# Changing a minibinder for a Pedobacter response regulator

Our target was a response regulator from Pedobacter, possibly just one domain of it.

Target sequence: MFLYYIPRTFRKSLPSALTMKHKILIVDDDDIALFLHSTLLIDCGAIYEPETFNSASAAISYLEEPVSRDNQYLIFLDINMPEMNGWGFLEKLKGHPLQNNIQVVMVTSSTESSEKKKALDIRLVKDFLIKPLKEQDLYDLQAVQNIDSFFNKGDNLA

Starting binder: NEALRAFLKSMLPPFMKRIAKQEEEDEKKAKGAGKKLKRRHKRRRRRLHREFREEIMSLEEAAQ

Here is the predicted structure of the unmutated complex.
């Protein structure tokens, strides 16, 4: 007797490949910064609306959800936050199962050259920018970093 | 200036509600509409976002 079966996992793997997302996260304890940066990223053509987190721990919890394993992440990260700062957040990401799916851009009020050097020595960190983010910063990032997949090509602002 | 920042934070929720409501209305109107109307709604949203961002940044600069 010959039994015919269509494996359910075959069907799920195909839809999962079609739903992989390139998502932007913003981690900053300042609600004004979250607003300024998220609306700028939306206006510059973010494919998905940025997810905003007012603490490093909230962002970590989000990344640990099972659905997150299928996604790619670009994270705009502040340094000076209470409880866990931006350096502590980066330390949590080292060795994380998703570390190869994550790219980080530091966005901070700090102008110290030693912090920029420290940040850029970390493999996950792609750039170091001074608050507030500007439209030109996002154009410059897209020109030299491999982040085009997070943005719609036809939506760049003049 | 803490008073200015508290004021700005108090303005964020009403502004975000207004934007979300406008986007809902635009989506309803755009369900049978051509690409020209959808691009017009997107440009209006970007203009509103930019104007409010510029106002926030201007007020913060003036307070320093």
């Amino acid at each position: 007797m010959f039994l015919y079966y269509i494996p359910r996992t075959f069907r799920k793997s195909l839809p999962s490949a079609l739903t992989m997302k390139h998502k932007i996260l913003i981690v900053d304890d300042d609600d004004i910064a979250l607003f300024l940066h998220s609306t700028l990223l939306i206006d510059c053509g973010a494919i998905y609306e940025p997810e905003t987190f007012n603490s490093a721990s909230a962002a970590i919890s989000y990344l640990e959800e099972p659905v997150s394993r299928d996604n790619q992440y670009l994270i705009f990260l502040d340094i000076n936050m209470p409880e866990m700062n931006g350096w502590g957040f980066l330390e949590k990401l080292k060795g994380h199962p998703l570390q190869n799916n994550i790219q980080v851009v530091m966005v901070t009020s700090s102008t110290e050259s030693s912090e920029k050097k420290k940040a850029l020595d970390i493999r996950l960190v792609k750039d170091f920018l001074i608050k507030p983010l500007k439209e030109q910063d996002l154009y410059d990032l897209q020109a030299v970093q491999n982040i085009d997949s997070f943005f719609n090509k036809g939506d760049n602002l003049a | 200036n803490e008073a200015l920042r508290a004021f700005l934070k108090s303005m964020l929720p009403p502004f975000m509600k207004r934007i979300a409501k406008q986007e809902e209305e635009d989506e309803k109107k755009a369900k049978g509409a051509g690409k020209k109307l959808k691009r017009r709604h997107k440009r209006r949203r970007r203009r509103l976002h930019r104007e409010f961002r510029e106002e926030i940044m201007s007020l913060e600069e003036a307070a320093q």

Every structure and binding effect here was predicted by a model, and none should be taken as an experimental finding.

## 1. R5K, H49F, F52Y and E60D

Let's begin with four changes at once. In the starting binder, our first parent, R5 formed a salt bridge with target D30, H49 lay against target T39 and hydrogen-bonded to D43, F52 rested on target F35, and E60 grazed target I32.

Once these changes were in the sequence, predicted affinity was far lower. The model could not place this candidate reliably, and we could blame no single change.

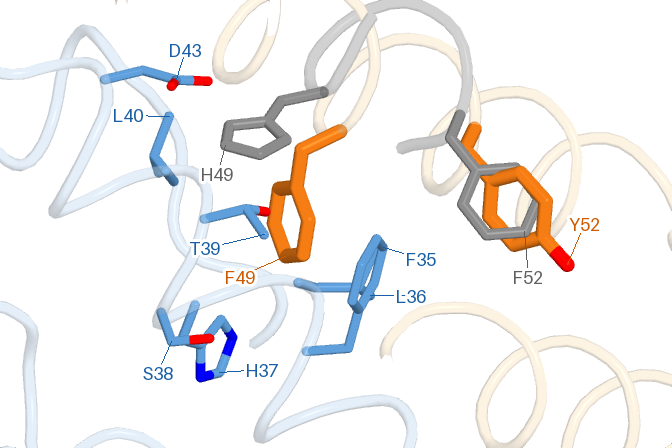
H49F and F52Y overlaid on the parent's pose near target F35, T39 and D43, with old side chains gray, new ones orange and target residues blue. Dashes in these pictures mark polar contacts in a single prediction; the description keeps to bonds found in a majority of the models.

## 2. L12A

Next came L12A, in the binder's first helix, where the leucine touched target D31, I32 and F35.

The model said this greatly weakened the interface. No dependable pose emerged. Alanine was presumably too short to cover that largely hydrophobic patch.

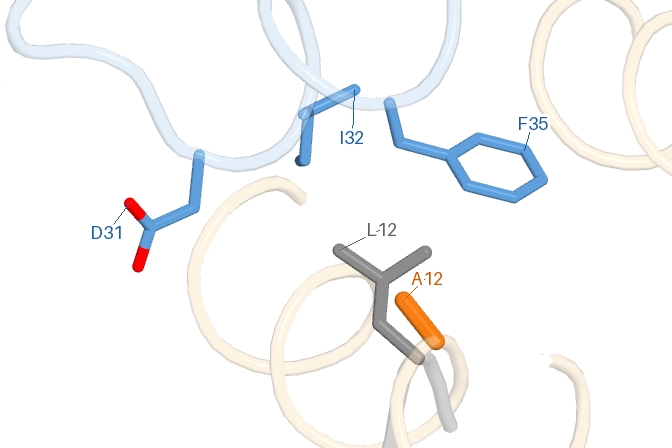
L12A overlaid on the parent's pose, beside target D31, I32 and F35.

## 3. F52V

On the binder's second helix, F52V replaced the ring that sat against target F35.

This variant was predicted to bind much worse, and its placement was uncertain. A short, branched valine may have failed to reach target F35.

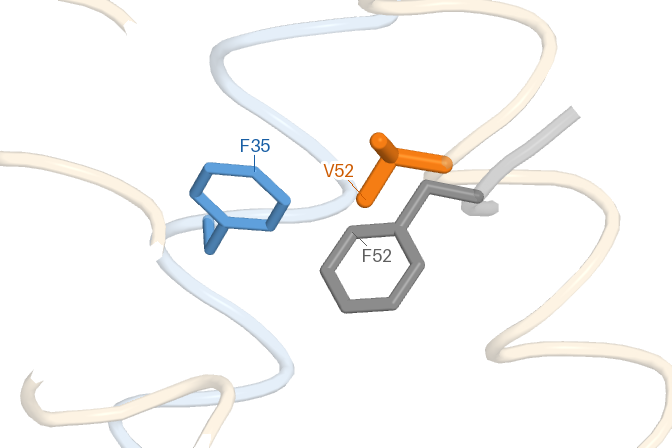
F52V beside target F35.

## 4. R53W

Now consider R53W. The binder's arginine lay along target L36 and L40, hydrogen-bonded to the side chain and backbone of T39, and formed a salt bridge with D43.

With tryptophan there, computed affinity fell sharply and no convincing complex formed. The ring offered hydrophobic surface, but it had no positive charge and probably could not reproduce those hydrogen bonds.

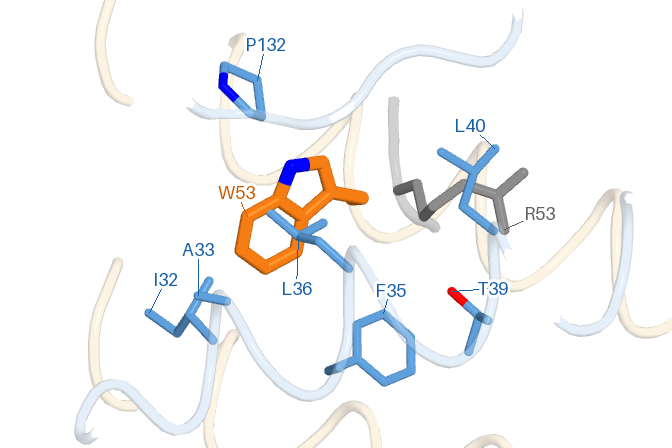
R53W overlaid on the parent's pose, near target L36, T39 and L40.

## 5. R53I

R53I put a smaller hydrophobic residue in place of that same arginine, with its links to target L36, T39, L40 and D43.

According to the model, the interface was again far weaker, with no trustworthy pose. So bulk alone seemed an unlikely explanation: both replacements lacked arginine's charged, hydrogen-bonding tip.

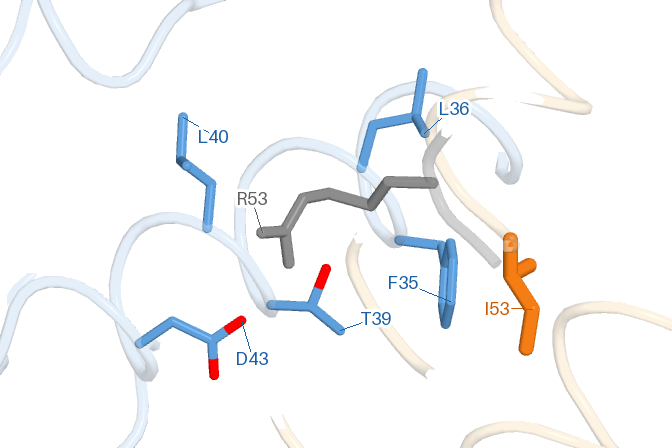
R53I overlaid on the parent's pose, near target L36, T39, L40 and D43.

## 6. E60G

E60G removed a side chain near the binder's C-terminus that only brushed target I32.

The variant was expected to bind about equally, so we kept the parent. The glycine made no lasting contact. Elsewhere, binder R46, R53 and M57 gained packing on target I42, T39 and L36, respectively, while binder H49 and R46 lost contacts with target D43. The glutamate apparently contributed little.

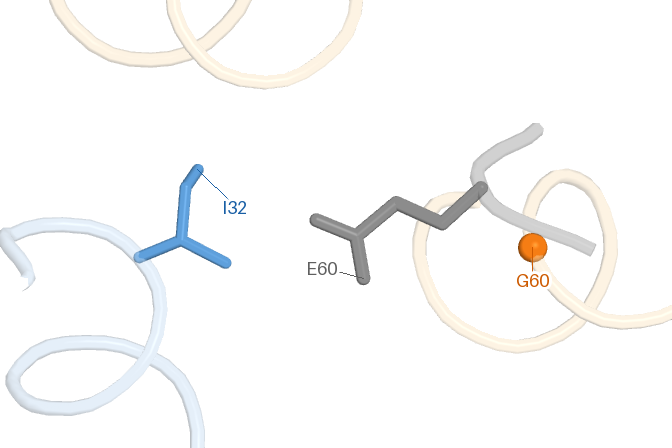
E60G beside target I32.

## 7. L12N

With L12N we returned to the binder leucine covering target D31, I32 and F35.

Once asparagine was in, modelled affinity was much lower, and the binder had no clear placement. Asparagine is close to leucine in size, but polar. Taken with alanine, this suggested a need for both reach and hydrophobicity.

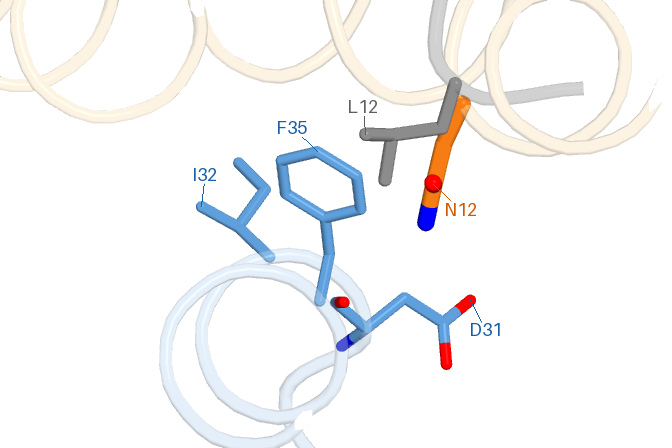
L12N overlaid on the parent's pose, beside target D31, I32 and F35.

## 8. I56W

I56W enlarged a second-helix residue nestled against target F35 and L36.

The model indicated a severely weakened interface and could not settle on a pose. Tryptophan was probably too bulky for the space beside those target residues.

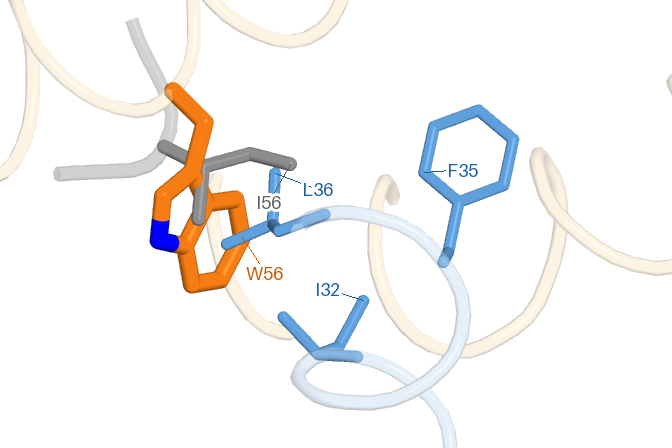
I56W near target I32, F35 and L36.

## 9. E27D

E27D shortened an acidic side chain on the binder's first helix that had no persistent target contact.

This variant was predicted to bind better and became the parent. The aspartate stayed off the target too, while binder L12 lost its contact with target D31, and binder I56 with target F35. Those contacts did not explain the gain.

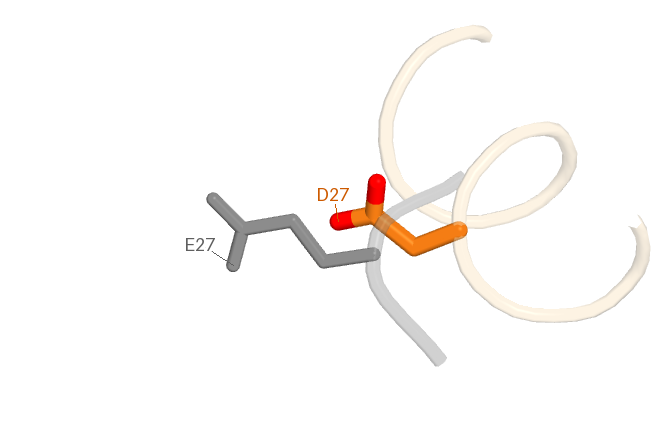
E27D, with no target residue close enough to draw.

## 10. L8K, L12M, F15V and I56V

This candidate changed four hydrophobic binder residues. L8 touched target I32, L12 touched target I32 and F35, F15 touched target F35, and I56 touched target I32 and L36.

With all four in place, predicted affinity was lower, so the parent stayed. The pose shifted. Binder K8, M12 and V56 still reached target I32, and V56 retained L36, but neither M12 nor V15 held target F35. Binder F52 gained target L36, while binder R5 lost its bridge to target D30 and binder K9 left target I32. Uncovering F35 may have mattered, though we could not separate the changes.

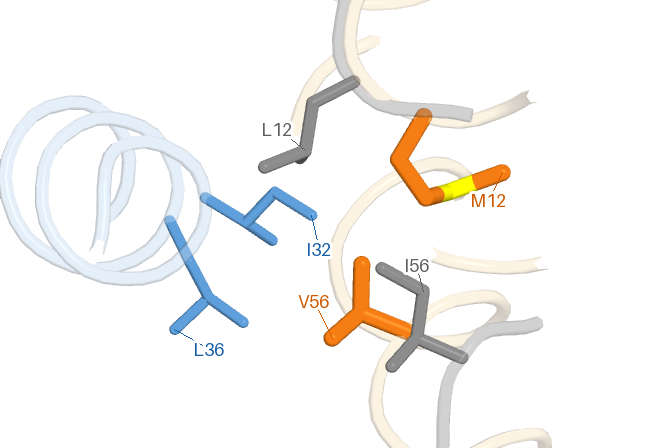
L12M and I56V near target I32 and L36, with the old binder overlaid on the new pose.

## 11. R43M

R43M removed a positive charge from the binder's second helix, at a position with no stable target contact.

The model said it strengthened the interface, and we carried it forward. The methionine made no steady contact either, but the pose moved. Binder L12 regained target D31, and binder R46 now packed on target I42 and traded packing on target D43 for a salt bridge. Binder K42 lost its bridge to target D155, and binder H49 its hydrogen bond to target D43. Any benefit was presumably indirect.

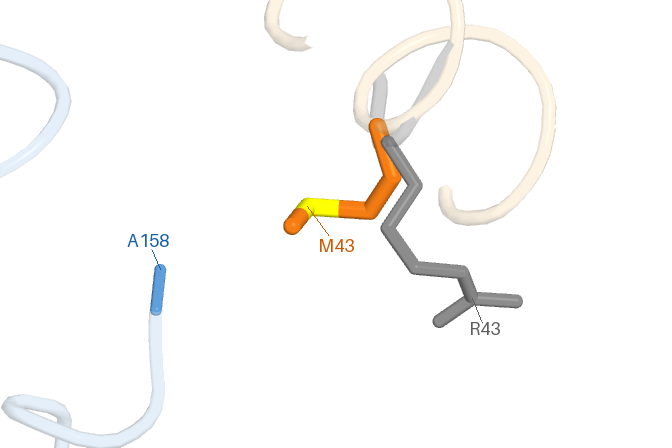
R43M near target A158, with the old binder overlaid on the new pose.

## 12. K9H

Back on the first helix, K9H replaced a binder lysine that by now formed a salt bridge with target D30.

The variant was expected to bind better, making it the next parent. The histidine hydrogen-bonded to target D30 and packed on I32, although binder R50 lost a bridge to target D43. A polar ring may have suited this boundary between acidic and hydrophobic surface.

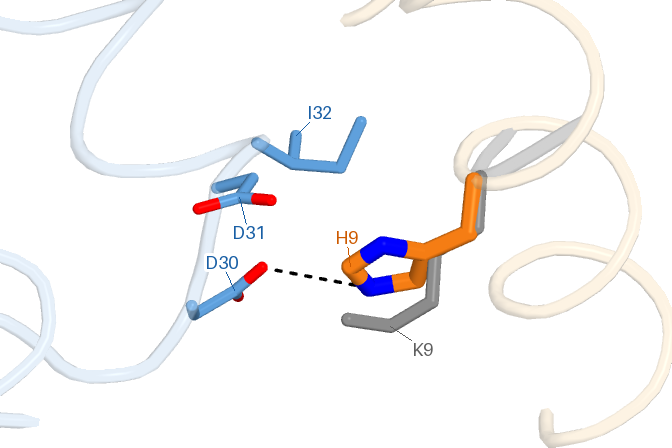
K9H beside target D30, D31 and I32.

## 13. K21A

K21A trimmed a first-helix lysine that did not consistently touch the target.

With alanine in the sequence, computed affinity was essentially unchanged, and we kept the parent. The alanine also stayed clear of the target, as you might expect outside the interface.

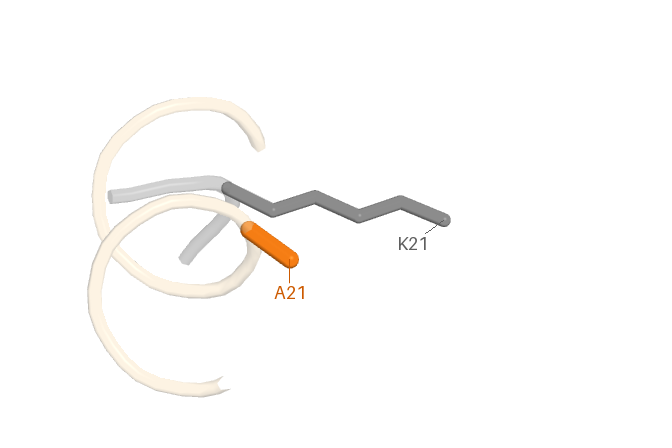
K21A, with no target residue within drawing range.

## 14. E23K, H49F, F52M and M57L

Here four changes came together. Binder E23 had no regular target contact, H49 lay on target F35 and T39, F52 on target F35, and M57 on target L36, P132 and K134.

The model reported a stronger interface, and all four entered the parent. Binder K23 remained off the target, F49 and M52 kept their predecessors' partners, and L57 held target L36 and P132 but not K134. Binder L12 lost target D31.

Phenylalanine may have suited position 49 now that the histidine's hydrogen bond was gone, and methionine, unlike valine, was perhaps long enough at 52. But no change was isolated, and H49F had also appeared in our first candidate.

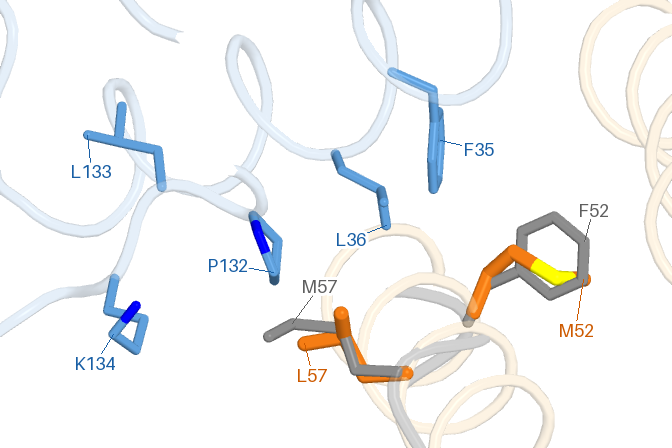
M57L and F52M near target F35, L36, P132 and K134.

## 15. K21A

K21A came up again in this new parent, where the lysine still had no firm target contact.

The variant was predicted to bind about as well and was not adopted. Alanine made no contact, again suggesting that this side chain mattered little.

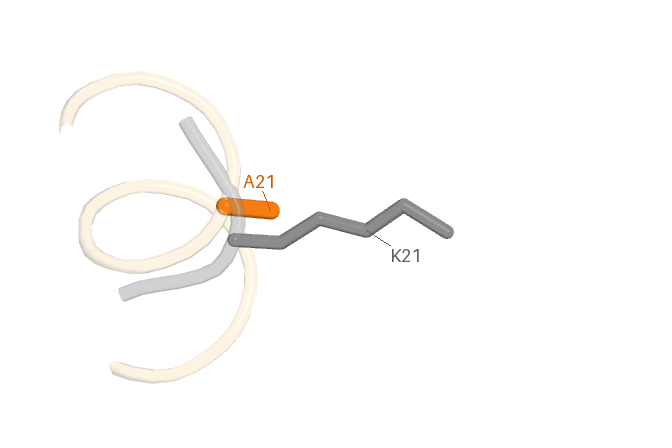
K21A, with no target residue near enough to show.

## 16. L8W

L8W put a large ring in place of the binder leucine resting on target I32.

Once it was in, predicted affinity was lower, and the parent stood. The tryptophan touched target I32, but binder L12 no longer did. The ring may have crowded out its neighbor.

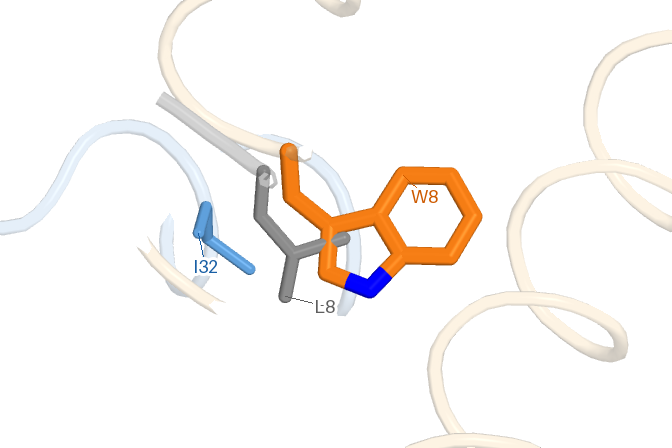
L8W beside target I32.

## 17. R5E, L8V, R46E and R53F

This candidate changed three binder arginines and a leucine. R5 bridged to target D30 and, like L8, touched target I32. R46 packed on target I42, hydrogen-bonded to its backbone and bridged to target D43. R53 held target L36, T39, L40 and D43.

The model said the interface was drastically weakened, with no credible pose, so the parent remained. Glutamates facing target aspartates were likely repulsive, and replacing R53 had been costly before, but the individual effects were unresolved.

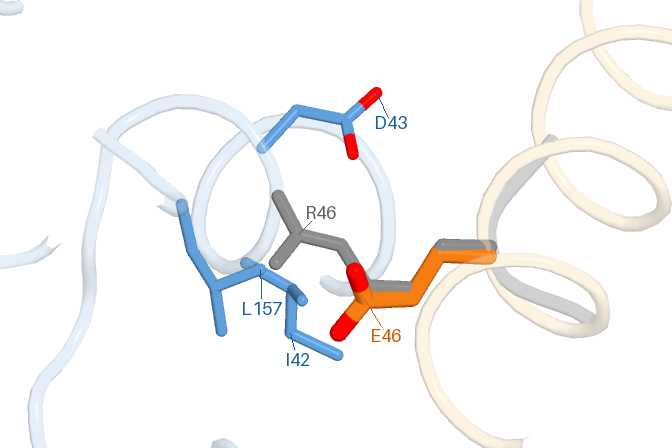
R46E overlaid on the parent's pose, near target I42, D43 and L157.

## What this target wants

The best design was candidate 14, carrying K9H, E23K, E27D, R43M, H49F, F52M and M57L. It was predicted to bind far better than the start, with a confidently modelled interface.

Final binder: NEALRAFLHSMLPPFMKRIAKQKEEDDKKAKGAGKKLKRRHKMRRRRLFREMREEILSLEEAAQ

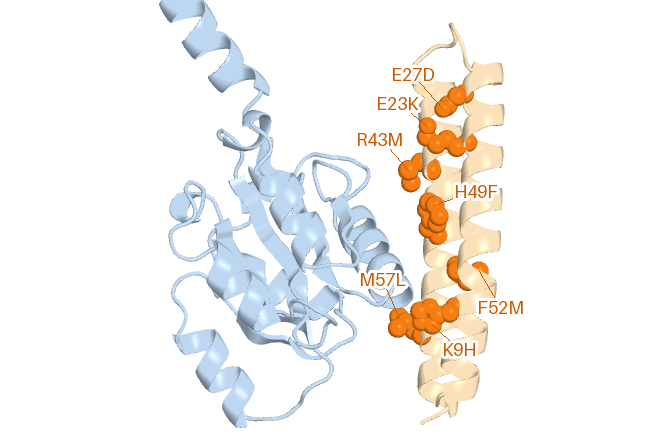
The final complex, with the target pale blue, the binder pale orange and side chains that differ from the start as orange spheres.

So what did the predictions favor? First, hydrophobic cover for target I32, F35 and L36, supplied by binder L8, L12, F15, M16, F49, M52, I56 and L57, the last also reaching target P132. Fit mattered: alanine or asparagine at 12, valine at 52 and tryptophan at 8 or 56 were all disfavored.

Second, they favored polar partners for the flanking acids. Binder R5 and H9 met target D30, while binder R46 and R53 met target D43. The clearest case was R53, which combined packing, hydrogen bonds and charge. The predictions argued against hydrophobic replacements there and, less directly, against acids at binder positions 5 and 46.

Finally, binder positions 21 and 60 tolerated trimming, whereas E27D and R43M improved predicted binding without steady target contacts of their own, so positions outside the interface also deserved attention.